Our target was an HMA domain-containing protein from Bacteroidota, HMA standing for heavy-metal-associated. Its site combined stretches of helix with neighboring loops, offering a binder nonpolar side chains, exposed backbone and several charged groups.

The target sequence, which may be one domain of the protein, was: MLVLITVGSLVTRAQDFKTAQLQATGLTCAMCSNAINKALLELPYVESVKSEIRTSSFAIVFKSGQDVNIDGIRKAVEDAGFSVGSLKLTGRFNAVKLGDDAHVMIGKEAFHFLDVKNQVLEGEQTITVLDKGFITAKQFKKITNGHKMACVVSGKAASCCAGQGITAEARVYHVTI

The starting design was a helical minibinder of 73 residues: GFRSELKRIAERLYRKYLGLLPEELREDFRMFFEEQYPVFIDPDRYENVEEARAIIEMFMRNFARMLEREARQ

Backbone model:
């Protein structure tokens, strides 16, 4: 008698972001910092937030085993009445190869690494989000002036993103190390 | 110049949203405006006047709504 117990596929955790460092713009008051802290804590994938008023920064710890919605972080800050000045994500990478075009799938999400050398990301690494709304307008203009691909401007896959299983019009996050 | 336009836009929008709030929330909105004022009037934050007006108004509207939601508790 063959007993075949099919263990449901163990989903390889492709996205393994553990923490983030967010800097909001223009914060110098406790009420403003508290509004952002509360908004971030309401995100279902956020475990804890520690704010530092003097630097307008927020150390975010993500819940283990949950996908992080990067745009959701920006939206939470904007819905509280503020803007993101920078967002750095720290996570564990499993031999992610960055070639010349540097488009990779990490879990179900597409990433386009800008201004990086060919390398293999392994272990704990920190990446910086470069998309519109995650950096200042001046910084974003420098990015789009230096990288003329349509996906950089739109944050969505275009012909420049072909070849990595990236569906047309899928969200593509632009990041660097 | 552009900074002068940003000051005028920020002050006009501040008066608009302050006036829409109940009296008990106006001090909190004033504190928000005072802290955000250097950001609202920073020309490097915006590509043009039209974008600046939209962004500044969105932030003021969103913060005012947040204040009203918290007051219901």

All the structures and binding outcomes here were computed, not measured.

In the starting model, the binder's second and third helices faced the site. Its Phe32, Gln36, Phe59 and Phe63 gathered around target Phe82, while its Asp28 and Phe63 lay against target Met31. Each variant carried one swap and was compared with the best design so far, which we will call the parent.

We began with R45Q, a predicted loss. Binder Arg45 sat in the loop between the second and third helices, resting against target Thr25. Glutamine is shorter and uncharged, so reach or charge may have mattered, but the variant could not be placed reliably on the target.

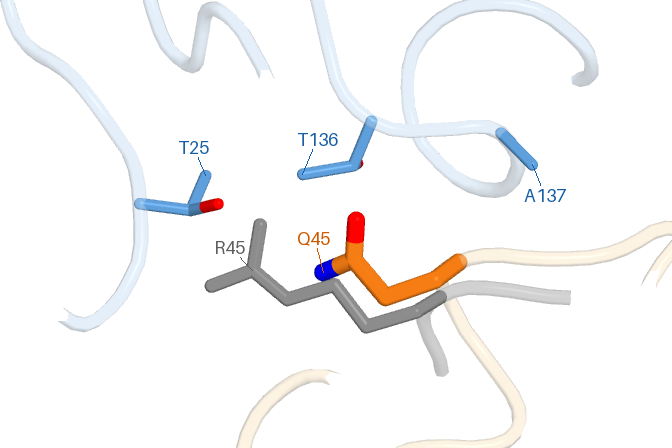
R45Q is shown near target Thr25, Thr136 and Ala137, with the old side chain in gray, the new one in orange and target residues in blue. The close-ups each come from a single predicted structure, whose polar contacts are dashed; the text counts only contacts that most of the models share.

F59I, in the third helix, was strongly disfavored by the calculation. The parent's ring had spread across target Glu78, Gly81, Phe82 and Ser83. Isoleucine branches close to the backbone and perhaps fitted this surface awkwardly, though there was no dependable pose to check.

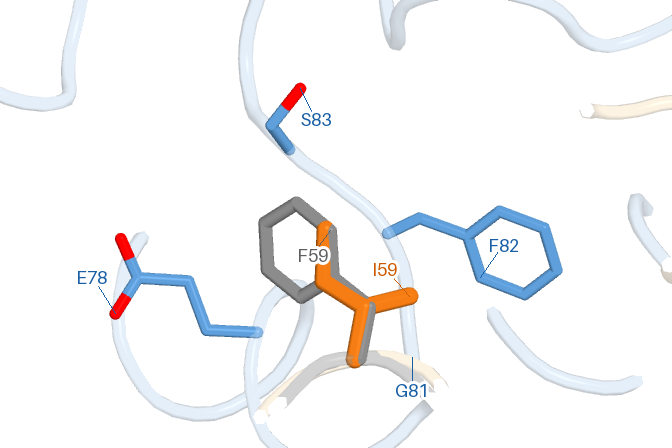
F59I is laid onto the parent's pose beside target Glu78, Gly81, Phe82 and Ser83.

A turn along that helix, N62K gave a much poorer predicted binder. Binder Asn62 had hydrogen-bonded to the backbone of target Glu78 and leaned on Asp79. The lysine's contacts were uncertain, but the result suggests that a short amide meeting the backbone was worth more than a positive charge near those acids.

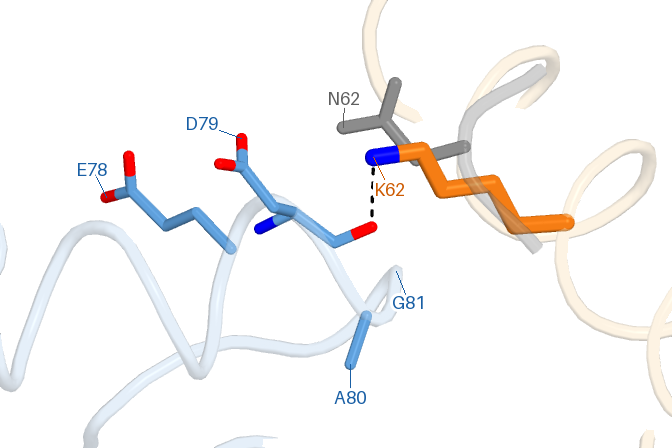
N62K appears with target Glu78, Asp79, Ala80 and Gly81.

E51Q was expected to reduce affinity. Binder Glu51, early in the third helix, had only grazed target Lys132, and the variant had no trustworthy placement, so the contacts explained little. Removing the negative charge may have weakened a longer-range attraction.

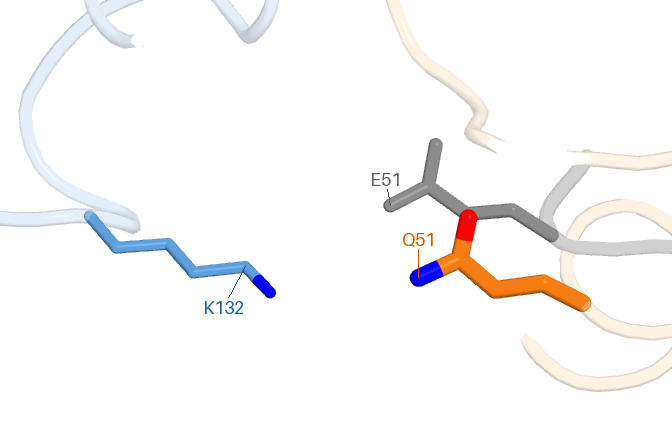
E51Q is shown beside target Lys132.

Back at position 59, F59K was predicted to diminish binding. It replaced the ring lying against target Gly81 and Phe82 with a flexible, charged chain. No convincing pose emerged, although the cost of partly burying a charge is a plausible explanation.

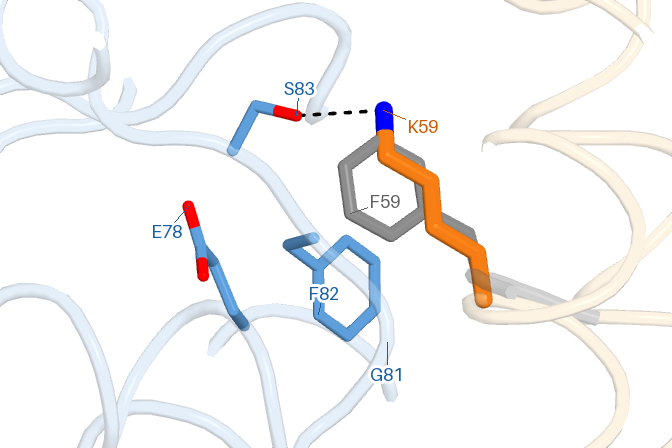
F59K is drawn with target Glu78, Gly81, Phe82 and Ser83.

The calculation disfavored N62R and left its placement unresolved. Arginine can donate hydrogen bonds, but like lysine it was probably too long to reproduce the asparagine's bond to the backbone of target Glu78.

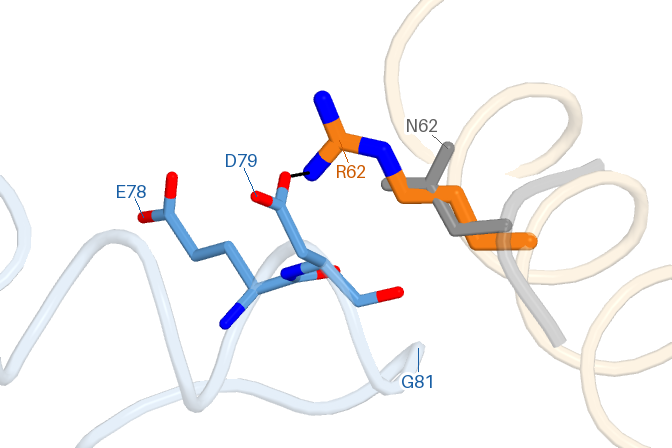
N62R is seen near target Glu78, Asp79 and Gly81.

In the second helix, Q36N brought a large predicted loss. Binder Gln36 had nestled against target Phe82, and asparagine carries the same amide on a chain one carbon shorter. That pointed to reach, although the new contacts could not be assigned with confidence.

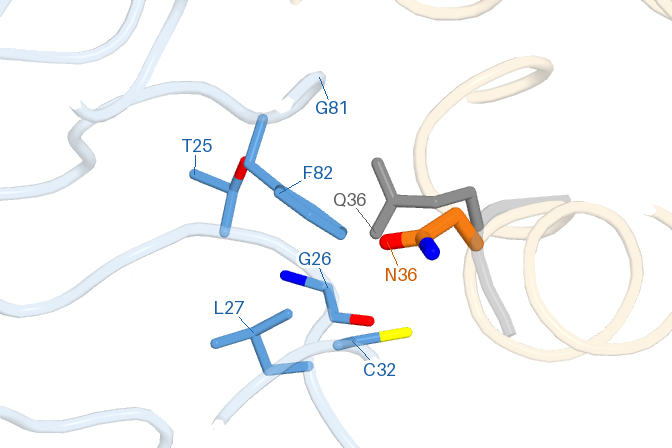
Q36N is overlaid on the parent's pose among target Thr25, Gly26, Leu27 and Phe82.

R45L made a poorer predicted binder, with no well-defined pose. Leucine offers hydrocarbon for packing, but neither it nor glutamine had matched the arginine beside target Thr25. The long chain with its charged tip seemed to be what counted.

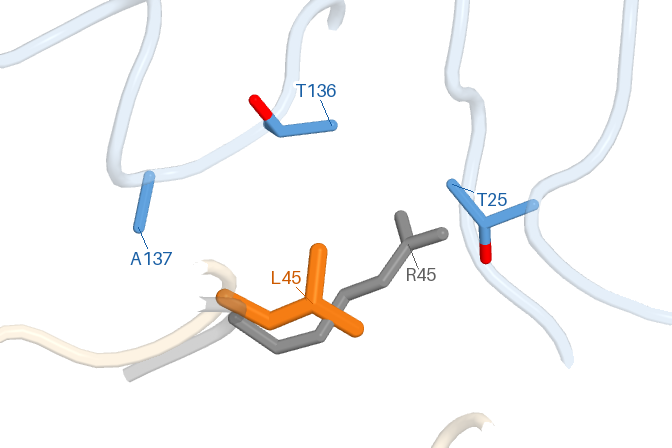
R45L is shown with target Thr25, Thr136 and Ala137.

Q73N left predicted binding essentially unchanged. This was the binder's C-terminal residue, and neither amide kept up a contact with the target. The starting design remained the parent.

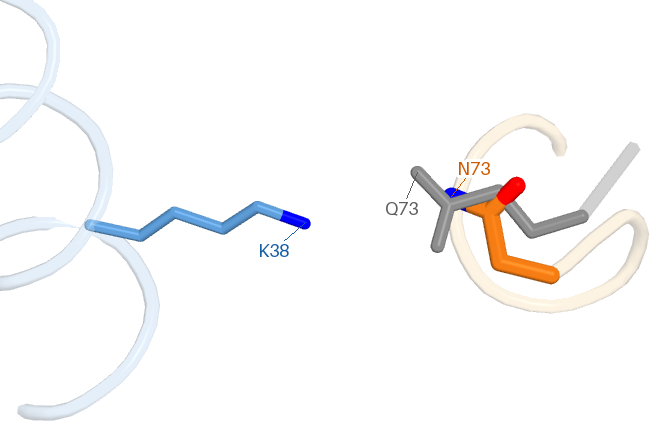
Q73N is drawn together with target Lys38.

M66F, in the third helix, was a predicted gain. Binder Met66 had merely brushed target Ala35, whereas phenylalanine settled against Met31, Asn34 and Ala35. A broad, rigid ring probably covered this face of the target helix better than a thin, flexible chain. Elsewhere, binder Phe32 met target Cys32, and binder Gln36 and Asn62 gained hydrogen bonds to the backbone of target Gly81 and Asp79, respectively. This variant became the parent.

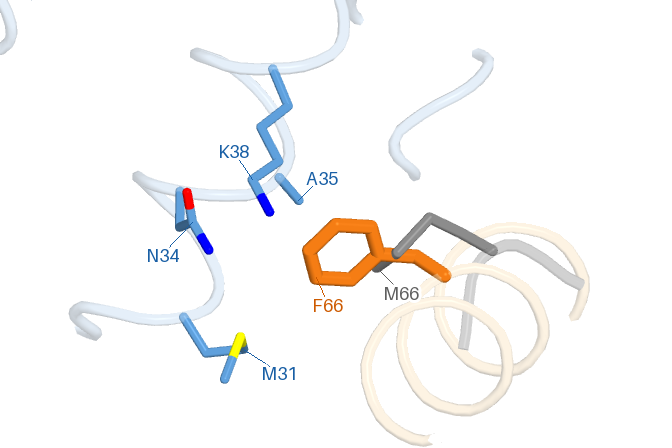
M66F appears beside target Met31, Asn34, Ala35 and Lys38.

E35S, in the second helix, was expected to enhance affinity greatly. The glutamate had lain against target Thr28 and hydrogen-bonded to it. Serine instead touched target Leu27 and bonded to its backbone, while the bond from binder Gln36 to target Gly81 disappeared. A small hydroxyl may have suited this close approach to the loop, since it is easier to strip of water than a carboxylate. The swap was carried forward with M66F.

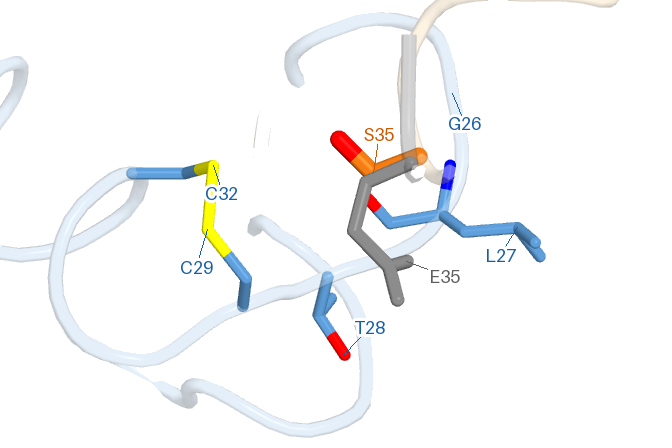
E35S is shown with target Gly26, Leu27, Thr28, Cys29 and Cys32.

On this new parent, Q36N was predicted to diminish binding sharply. Here binder Gln36 had a hydrogen bond to the backbone of target Thr25, which asparagine lost while still touching Phe82. The starting design had lacked that bond and also suffered from this swap, so reach in general seemed a better explanation than any single bond.

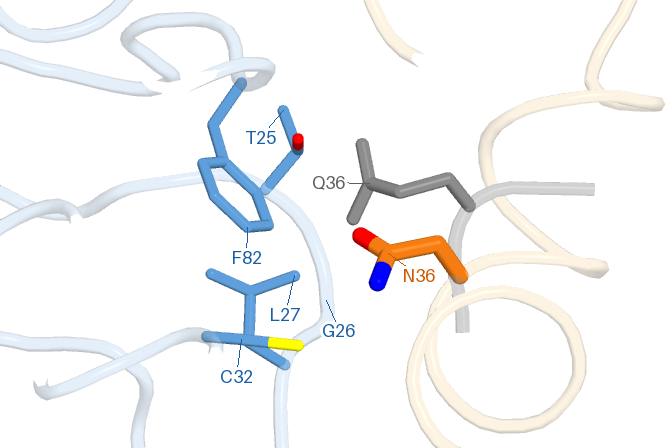
Q36N is seen among target Thr25, Gly26, Leu27, Cys32 and Phe82.

With F63V came a large predicted loss. From the third helix, binder Phe63 had bridged target Met31, Ala35 and Phe82, and valine reached only Phe82. Binder Phe32 picked up a contact with target Met31, but the smaller side chain probably left the nonpolar center of the interface underfilled.

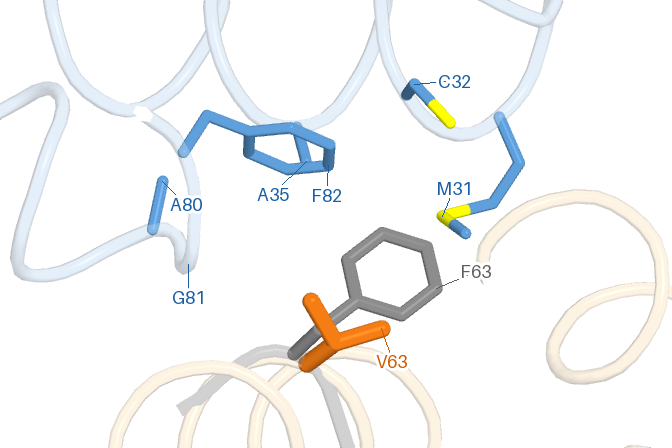
F63V is drawn with target Met31, Cys32, Ala35 and Phe82.

F59N was favored by the calculation. Asparagine stayed against target Gly81 and Phe82 and gave up the contact with Glu78. Farther away, binder Asp44 formed a backbone-to-backbone hydrogen bond with target Ala137, and binder Glu47 a salt bridge with target Lys132. Binder Arg45 traded a hydrogen bond to target Ser83 for one to the backbone of Val84.

Why asparagine, when isoleucine and lysine had been disfavored? A compact, neutral, polar group may have suited the target's loop backbone and let the binder's own loop settle. Those other swaps were made on the starting design, however, so the comparison was imperfect. F59N joined the parent.

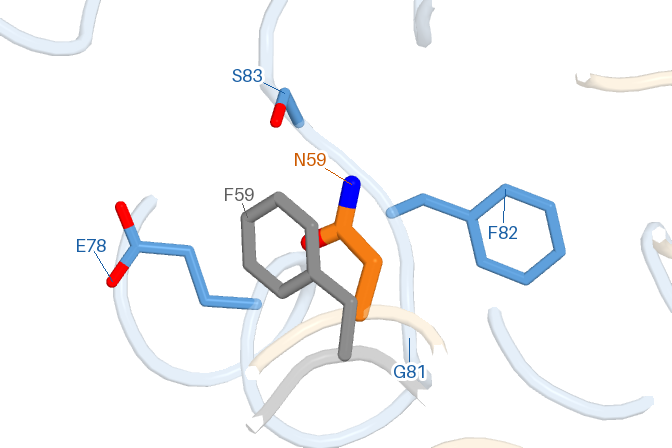
F59N appears with target Glu78, Gly81, Phe82 and Ser83.

E51D made no appreciable difference to the prediction. Binder Glu51 by now formed a salt bridge with target Lys132, while the shorter aspartate held no lasting contact. Set beside E51Q, this suggested that the negative charge mattered more than the bridge itself. The parent kept its glutamate.

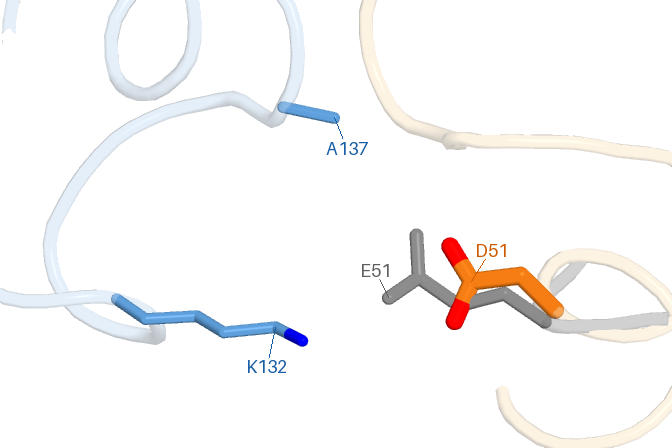
E51D is shown near target Lys132 and Ala137.

For E70N, near the end of the third helix, predicted affinity stayed about level. The glutamate had rested on target Lys38 and formed a salt bridge with it, and asparagine substituted a hydrogen bond. Either polar partner apparently served, and the swap was not retained.

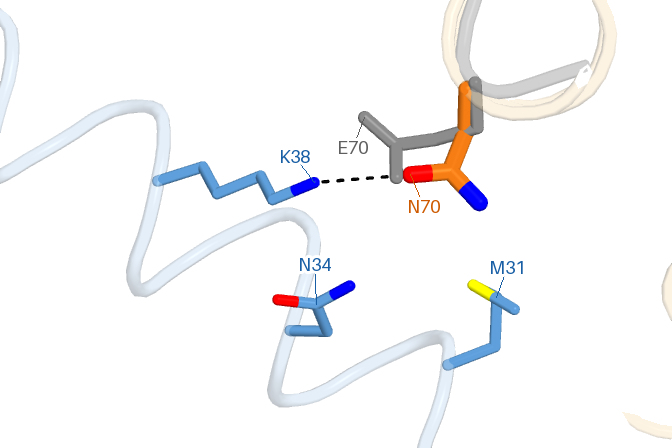
E70N is drawn beside target Met31, Asn34 and Lys38.

F66W was roughly neutral in the calculation. Tryptophan still covered target Met31 and Ala35, but not Asn34. Binder Gln36 gained contact with target Gly26, and binder Asn59 bonded to the backbone of target Phe82, while binder Phe63 and Glu70 lost their packing against target Ala35 and Lys38, respectively. These shifts may have canceled out, and phenylalanine stayed.

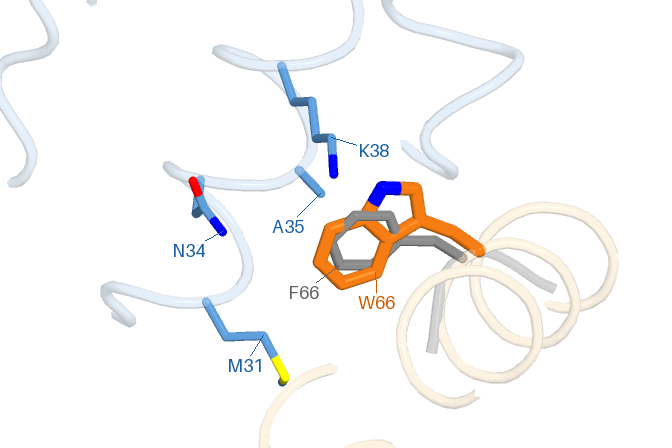
F66W is seen with target Met31, Asn34, Ala35 and Lys38.

The best design of the series thus combined M66F, E35S and F59N. It was a far better predicted binder than the starting design, and its interface was modelled with confidence.

Its sequence was: GFRSELKRIAERLYRKYLGLLPEELREDFRMFFESQYPVFIDPDRYENVEEARAIIEMNMRNFARFLEREARQ

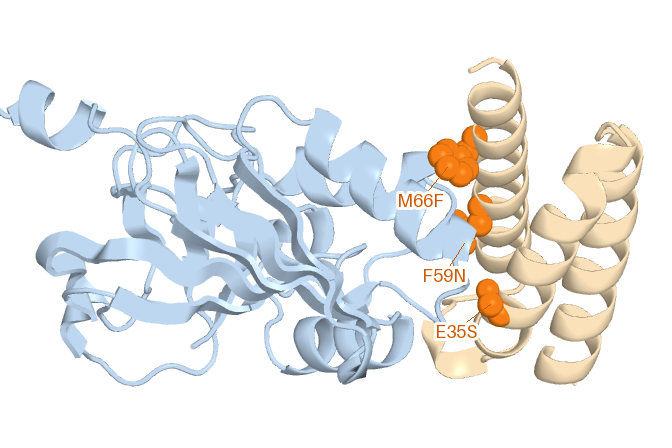
The whole final complex shows the target in pale blue and the binder in pale orange, with the side chains from E35S, F59N and M66F as orange spheres.

So what did this target want from a binder? At the center, the predictions favored aromatic coverage of target Met31, Cys32, Ala35 and Phe82, supplied by binder Phe32, Phe63 and Phe66. Position 66 accepted either phenylalanine or tryptophan, while the case for Phe32 rested on its contacts alone.

Around that center, they favored neutral polar side chains of well-matched length: serine at binder position 35 for the backbone of target Leu27, glutamine at 36 and asparagine at 59 beside target Phe82, and asparagine at 62 for the backbone of target Glu78. Toward the edges, they preferred arginine at binder position 45 and an acid at 51, with latitude at 70 and 73.

The changes to avoid, by these predictions, were shortening binder Gln36, shrinking Phe63 to valine, putting long positive side chains at 59 or 62 or isoleucine at 59, and removing the charge at 45 or 51.